A nanobody against a fungal NADP-binding domain, one mutation at a time

The starting design was a 123-residue nanobody that sat against its target mainly through its third binding loop, CDR3. The target was a 6-phosphogluconate dehydrogenase NADP-binding domain-containing protein from Sclerotiniaceae, possibly just one domain of it.

Target sequence: MSPLATVGIISIGEMGMGVAKLLIAHNYRVVTNIEGRSQDTHDRAQKSKIEPLPTDASLISQSDYILSIVPPRDALSLATRITTAFNSLSPPKSSPLYYLDLNAIAPATARSVASHISTTSPSIKFIDGGIIGGAPKLKNDTTTPNTTASIDPDL

Starting design: QVQLQESGGGLVQAGGSLRLSCTASGRTASRYNMGWFRQAPGKDREFVAAILPSGEVLDNAGSVKGRFTISRDNAKNTVYLQMNSLKPEDTAVYYCAAFRLVLGPYIAVNPYWGQGTQVTVSS

The predicted pose of the binder on its target:
Amino acid sequence: MSPLATVGIISIGEMGMGVAKLLIAHNYRVVTNIEGRSQDTHDRAQKSKIEPLPTDASLISQSDYILSIVPPRDALSLATRITTAFNSLSPPKSSPLYYLDLNAIAPATARSVASHISTTSPSIKFIDGGIIGGAPKLKNDTTTPNTTASIDPDL
Amino acid sequence: QVQLQESGGGLVQAGGSLRLSCTASGRTASRYNMGWFRQAPGKDREFVAAILPSGEVLDNAGSVKGRFTISRDNAKNTVYLQMNSLKPEDTAVYYCAAFRLVLGPYIAVNPYWGQGTQVTVSS
Repeated sequence: MSPLATVGIISIGEMGMGVAKLLIAHNYRVVTNIEGRSQDTHDRAQKSKIEPLPTDASLISQSDYILSIVPPRDALSLATRITTAFNSLSPPKSSPLYYLDLNAIAPATARSVASHISTTSPSIKFIDGGIIGGAPKLKNDTTTPNTTASIDPDL
Repeated sequence: QVQLQESGGGLVQAGGSLRLSCTASGRTASRYNMGWFRQAPGKDREFVAAILPSGEVLDNAGSVKGRFTISRDNAKNTVYLQMNSLKPEDTAVYYCAAFRLVLGPYIAVNPYWGQGTQVTVSS
């Protein structure tokens, strides 16, 4: 069965792993860039069927959505990292890319991230967001999906 | 296009209760999920509770379990947070939010925020 879309996640700590497992259960392909990270991180990705890609450029070129799940102090630096890699693509990415900031950042910081993206990589569709509660946990019944399985913020 | 106004914050002794209110205005306000987040000094913003337009509640199972109850009056476009058995650790600015959900109940997107109301719990 073909995945509904490809979702890149940075990073895959406890929260990112929870979101990744939820997405995979809802028929999404989940990718990440863990180049240079520990073997434990690589083992976690493999066990959860998260696909490591070798560079930010490859992550971006293959993704329909990028989820930023990092400590709040790193939100702007990750956005800068992603816009830099997005702008480096040759040829340029022809399909839309959504960037969802899912961190618990102040509204002023969220505006700074949005402003950076709109100025630097204006074709990226920025979405301010957040994760409800703690890290998502899968229900044990994968045959009874919730009422919405879509990550698409426009639905 | 959605504007949110919180009220009901204040100073209360530990063990006491407060009821926060958040009134939404705007043409589509009744269609949004609404909820409460809080931010204590020096800490990240924390999800507290949310409620769907249907009245279905999305609780935080952690630090507020059993003590806080969220409810909604759709006729007034108002959401309430009843806070009981308050602890000094509940001291924070409480923000009302209106948002969409994606991927089931787990991810909030495109929030509108209130300006916040201070809750201070003294020992």

Numbering is sequential along each chain and follows no antibody scheme. Backbone hydrogen bonds joined the binder's Tyr106, Ala108 and Asn110 to the target's Ile132, Gly130 and Asp128, much as neighbouring strands pair in a sheet. The binder's Leu103, Ile107 and Val109 met hydrophobic target side chains, while its Phe47 and Phe99 gathered around the target's Ile132. Nothing was measured in a laboratory: both the structures and the effect of each mutation were computed.

The first step changed the binder's leucine 103 to arginine. The leucine had rested against the target's Leu22, Leu23 and Ile151, with a backbone hydrogen bond to Ser150. The mutation made predicted binding much weaker. The binder could no longer be placed reliably, probably because a long, charged side chain suited this oily patch poorly. The starting sequence remained the working design.

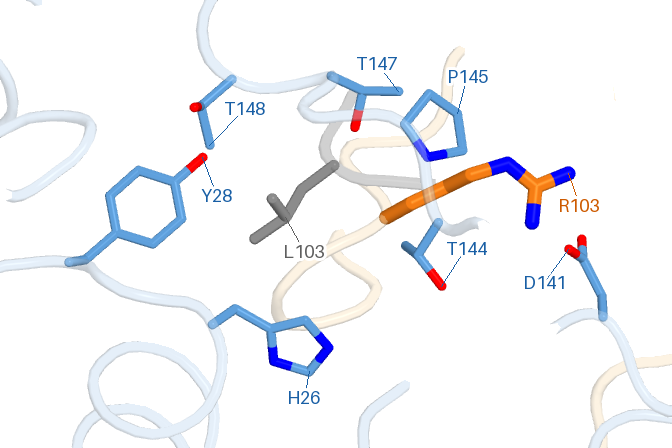
Leucine 103 (gray) to arginine (orange), with target residues including His26, Tyr28 and Thr148 in blue. In every panel, a dashed line is a polar contact in that particular model; the description keeps to bonds found in a majority of the models.

Next, arginine 100 in CDR3, which had hydrogen-bonded to the backbone of the target's Leu155, was changed to methionine. Under this mutation, the modelled interface became neither stronger nor weaker. Methionine only grazed Leu155, while the binder's Arg45 gained hydrogen bonds to the target backbone at Asn103 and Gly129. Either the lost bond mattered little or gains elsewhere offset it. Arginine was kept.

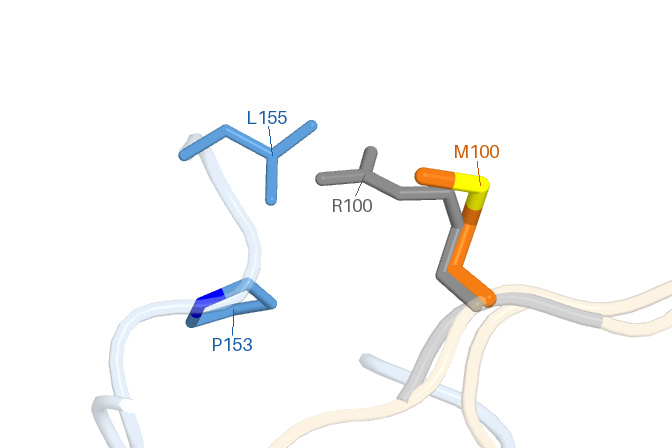
Arginine 100 to methionine, beside the target's Pro153 and Leu155.

Tyrosine 106 had touched the target's Leu22 and Pro136 as well as pairing with the backbone of Ile132. The binder was altered by changing this tyrosine to alanine, and its predicted grip was greatly loosened. No dependable arrangement of the complex emerged. Cutting the side chain back to a methyl group may have removed support that this version of the loop needed, and the mutation was dropped.

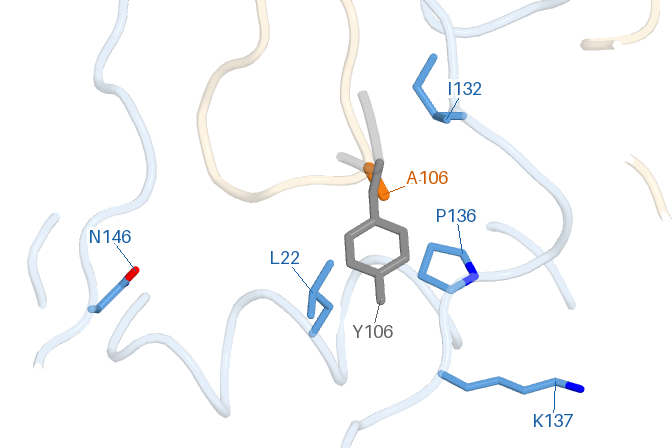
Tyrosine 106 to alanine, with the target's Leu22, Ile132 and Pro136.

The fourth step changed phenylalanine 99 to glutamate, replacing a CDR3 ring that had leaned on the target's Ile132. Scoring suggested far poorer binding. The binder's position became uncertain, plausibly because a carboxylate is costly to shield from water beside a hydrophobic side chain. Phenylalanine stayed.

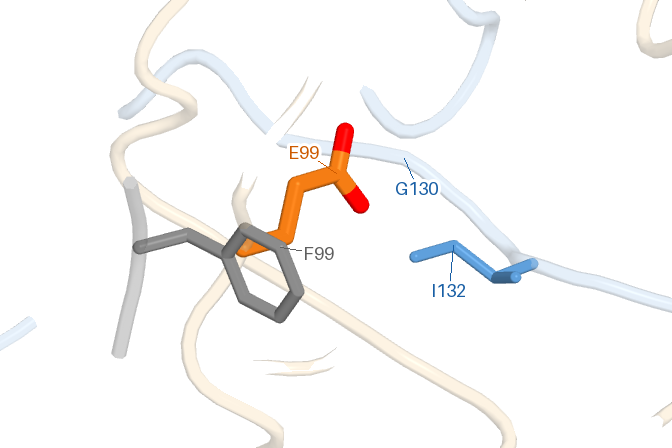
Phenylalanine 99 to glutamate, near the target's Gly130 and Ile132.

Then came alanine 108 to isoleucine, in the middle of the paired stretch of CDR3. Alanine had touched the target's Ile132 and shared a backbone hydrogen bond with Gly130. The mutation made computed binding much stronger. Isoleucine kept that bond and lay across the target's Gly129, Gly130 and Ile132, while the binder's Arg45 gained contacts with the target's Asn103, Ile105 and Gly129. Glycines have no side chains, so they probably left a hollow that isoleucine filled better than alanine. Ile108 entered the working design.

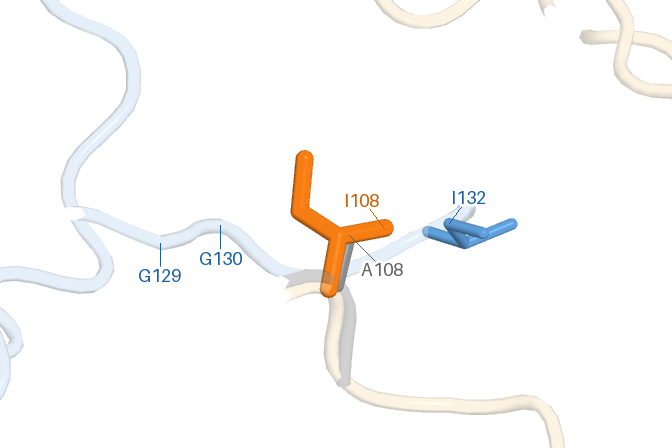
Alanine 108 to isoleucine, with the target's Gly129, Gly130 and Ile132.

The sixth step changed leucine 103 to isoleucine. In the working design, this leucine touched the target's Leu22, Leu23, His26 and Ile151. Under the mutation, the predicted interface became far weaker. Isoleucine held on to the two leucines but lost His26 and Ile151. It is as large and as oily as leucine but branches nearer the backbone, so shape seemed to matter here. Leucine was retained.

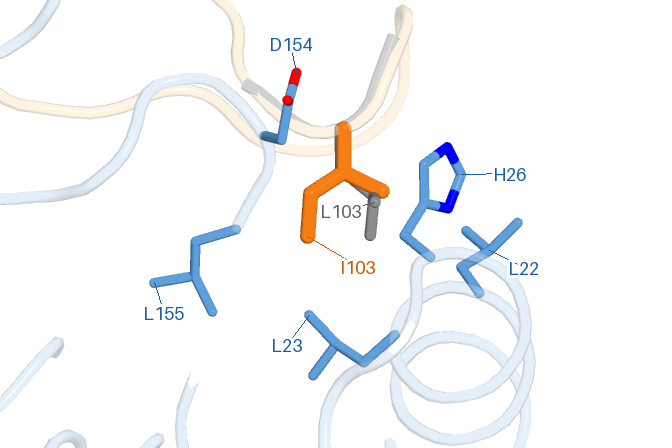
Leucine 103 to isoleucine, with the old binder overlaid on the new pose near the target's Leu22, Leu23 and His26.

The binder was next altered by changing leucine 103 to glutamine, at the same site between the target's helix and Ile151. Its modelled grip was sharply loosened. Glutamine only brushed Ile151, the binder shifted, and its Val102 and Tyr106 came away from the target's Ile151 and Pro136, respectively. A polar amide was probably a poor partner for the hydrophobic patch, and it was not kept.

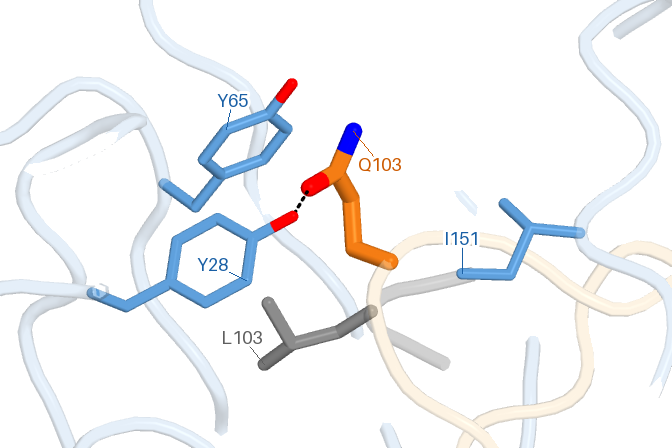
Leucine 103 to glutamine, with the old binder overlaid on the new pose and the target's Tyr28, Tyr65 and Ile151 drawn.

The eighth step changed leucine 103 to threonine, again replacing the side chain that bridged the target's helix and Ile151. Scoring pointed to much poorer binding. Threonine rested only on the target's Ala149, and a new backbone hydrogen bond from the binder's Val102 to the target's Ser150 did not compensate. The side chain was likely too short and polar to span the patch, so leucine remained.

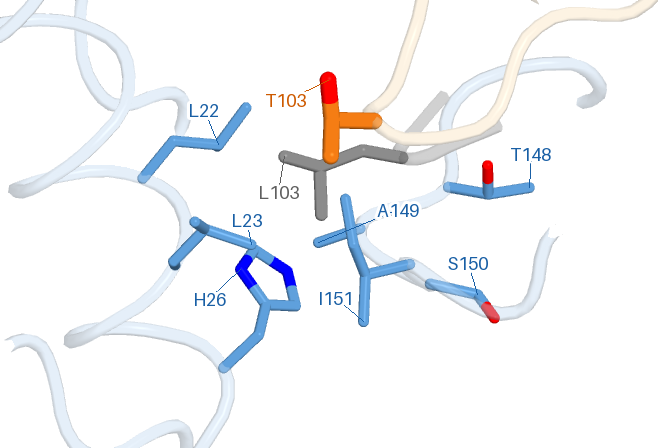
Leucine 103 to threonine, among the target's Leu22, Leu23, His26, Ala149 and Ile151.

Isoleucine 108, which covered the target's Gly129, Gly130 and Ile132, was then changed to arginine. This made predicted binding far weaker. The complex could not be modelled with confidence, perhaps because that surface offered no opposite charge to the arginine. The working design kept isoleucine.

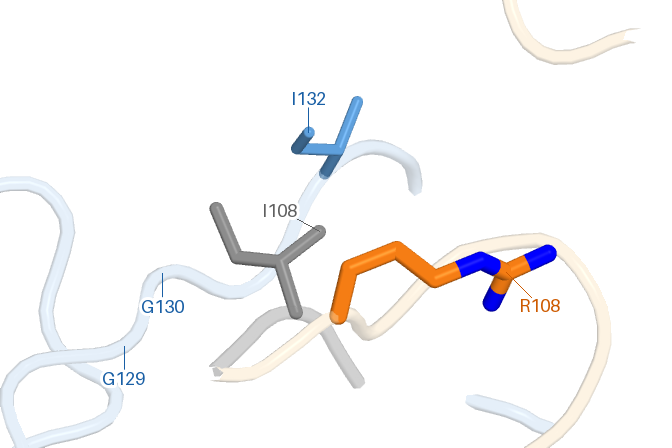
Isoleucine 108 to arginine, by the target's Gly129, Gly130 and Ile132.

The tenth step changed proline 105 to leucine, at a CDR3 position in only glancing contact with the target's Ile132. Under this mutation, the computed interface became much weaker. Leucine touched Ile132 just as lightly, but contacts vanished elsewhere, including the binder's Leu103 with the target's His26 and the binder's Trp113 with the target's Asp128. Proline restricts the backbone and may have held the loop in shape. It stayed.

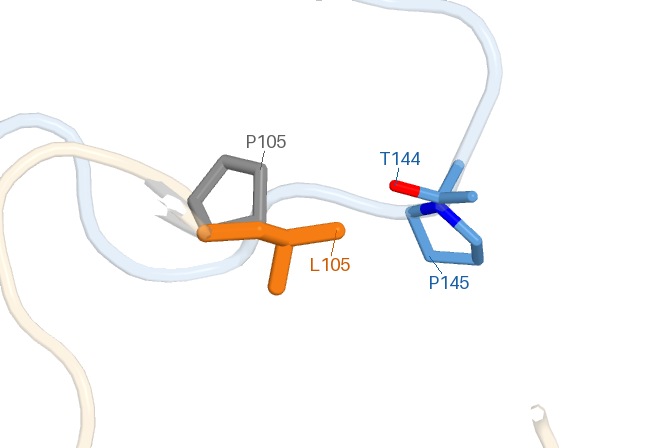
Proline 105 to leucine, near the target's Thr144 and Pro145.

Asparagine 110 had lain against the target's Ile127 and paired with the backbone of Asp128. The binder was altered by changing this asparagine to threonine, which greatly loosened its expected grip. The backbone bond survived, but the Ile127 contact went, as did contacts made by the binder's framework residues Gln39, Asp44 and Arg45. Threonine's branch near the backbone may have disturbed how the binder sat, and the mutation was set aside.

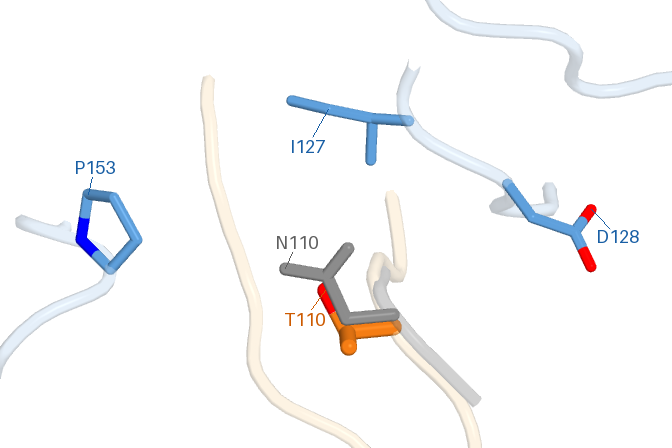
Asparagine 110 to threonine, with the target's Ile127, Asp128 and Pro153.

The twelfth step changed proline 111 to valine, near the end of CDR3, where the ring had rested on the target's Asp128. Scoring suggested better binding. Valine touched both Asp128 and Gly129 and formed a backbone hydrogen bond with Asp128. Meanwhile, the binder's Phe37 replaced its Phe99 against the target's Ile132. Proline has no backbone amide hydrogen to donate, so valine probably helped by extending the strand-like pairing. Val111 joined Ile108 in the working design.

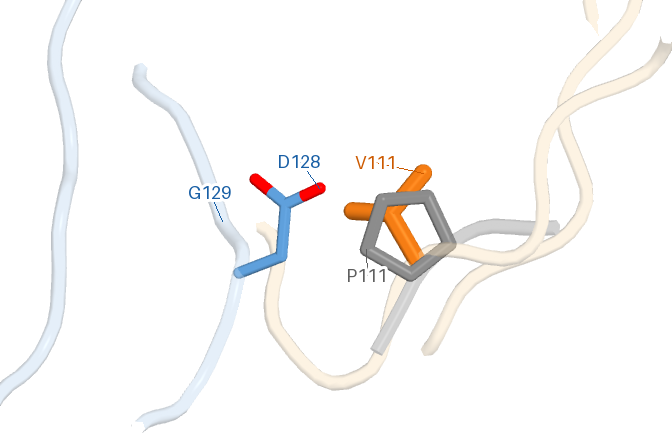
Proline 111 to valine, beside the target's Asp128 and Gly129.

Valine 111, now seated on the target's Asp128 and Gly129, was changed in turn to leucine. This made modelled binding much weaker. The local contacts were unchanged and did not explain the drop. Farther off, the binder's Phe37 lost the target's Ile132 and its Gln39 lost the target's Ala106, hinting that the longer side chain nudged the framework aside. Valine was kept.

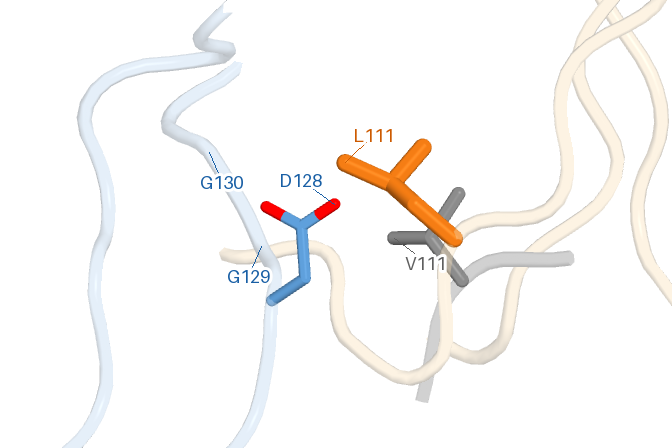
Valine 111 to leucine, with the target's Asp128, Gly129 and Gly130.

The next step changed leucine 101 to tryptophan. This CDR3 leucine had touched the target's Thr147 and used its backbone to hydrogen-bond with Thr147 and Thr148. Under the mutation, the predicted interface became weaker. Tryptophan reached the target's Ile132, Thr144 and Thr147, but those hydrogen bonds were lost. The bulky ring seemed to gain surface at the cost of backbone fit, and leucine remained.

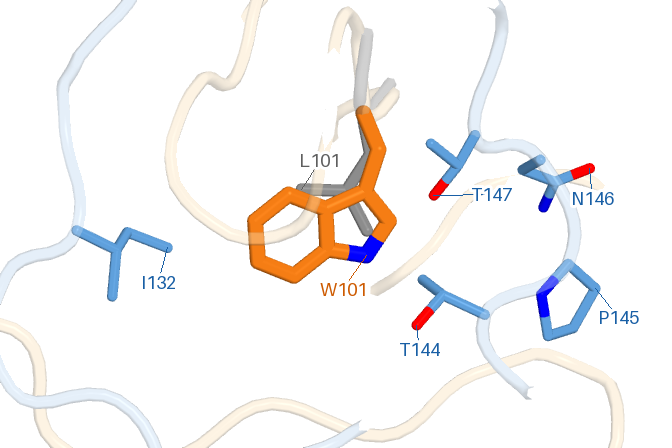
Leucine 101 to tryptophan, near the target's Ile132, Thr144 and Thr147.

Valine 109 had sat against the target's Ile127. The binder was altered by changing this valine to isoleucine, and its computed grip was tightened. Isoleucine lightly touched a wider area of the target: Leu100, Ile127, Asp128, Gly129, Ile151 and Pro153. The extra carbon may have filled a loose, largely hydrophobic space, although hydrogen bonds were also gained and lost elsewhere, leaving the cause uncertain. Ile109 was carried forward.

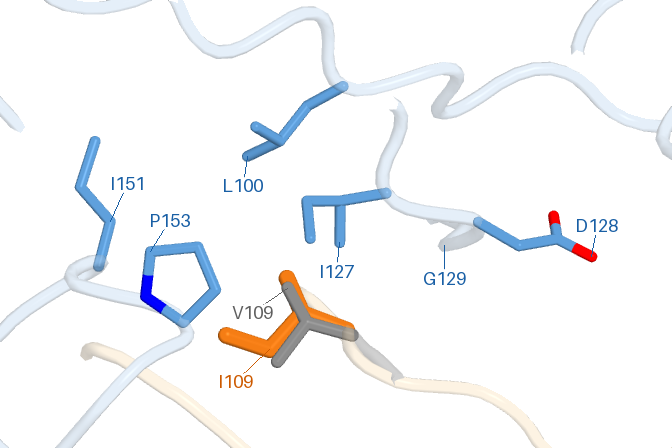
Valine 109 to isoleucine, among the target's Leu100, Ile127, Ile151 and Pro153.

The sixteenth step changed tyrosine 106 to serine. By now the tyrosine lay against the target's Pro136 and Lys137, still paired with the backbone of Ile132. Scoring suggested essentially unchanged binding. Serine preserved the backbone bond and the Pro136 contact, so the ring appeared dispensable here. The contrast with alanine could reflect serine's hydroxyl or the mutations adopted in between, and these steps could not separate the two. Tyrosine stayed in the working design.

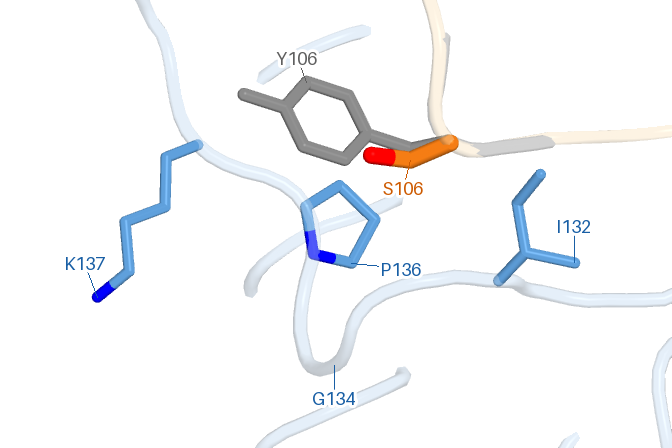
Tyrosine 106 to serine, with the target's Ile132, Pro136 and Lys137.

Isoleucine 108 to arginine was then tried with Ile109 and Val111 in place, the isoleucine still covering the target's Gly129, Gly130 and Ile132. The mutation made predicted binding far weaker. Arginine touched the same residues and added a hydrogen bond to the Gly129 backbone, but the binder shifted, and its Arg31 and Asn33 lost their bonds to the target's Asn146. Accommodating the long, charged side chain probably spoiled the wider fit, and it was discarded.

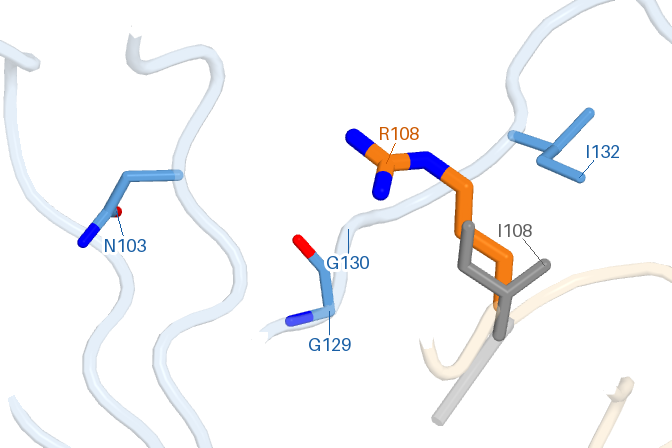
Isoleucine 108 to arginine, with the target's Asn103, Gly129, Gly130 and Ile132.

The best design overall carried alanine 108 to isoleucine, valine 109 to isoleucine and proline 111 to valine. It was predicted to bind far better than the starting design, and its interface was modelled with confidence.

Final design: QVQLQESGGGLVQAGGSLRLSCTASGRTASRYNMGWFRQAPGKDREFVAAILPSGEVLDNAGSVKGRFTISRDNAKNTVYLQMNSLKPEDTAVYYCAAFRLVLGPYIIINVYWGQGTQVTVSS

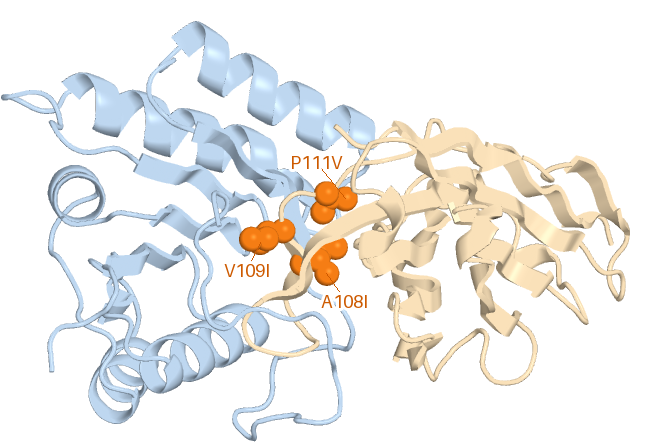
The whole final complex, with the target in pale blue, the binder in pale orange and the side chains that differ from the start as orange spheres.

Taken together, the predictions favored a CDR3 whose backbone paired with the target from Asp128 to Ile132, with well-fitted hydrophobic side chains along it. In the binder, that meant isoleucine at 108 over the target's glycines, isoleucine at 109, and valine at 111, where proline lacked the backbone bond and leucine seemed too large. They also favored leucine specifically at binder position 103, bridging the target's helix and Ile151, and the retention of the binder's Phe99, Leu101, Pro105 and Asn110, though each of those four was compared with only one alternative. Binder position 100 tolerated methionine, and 106 tolerated serine late on but not alanine at the start. The changes to avoid, by these predictions, were glutamate at 99, arginine at 108, charged, polar or differently branched side chains at 103, and extra bulk at 101 or 111.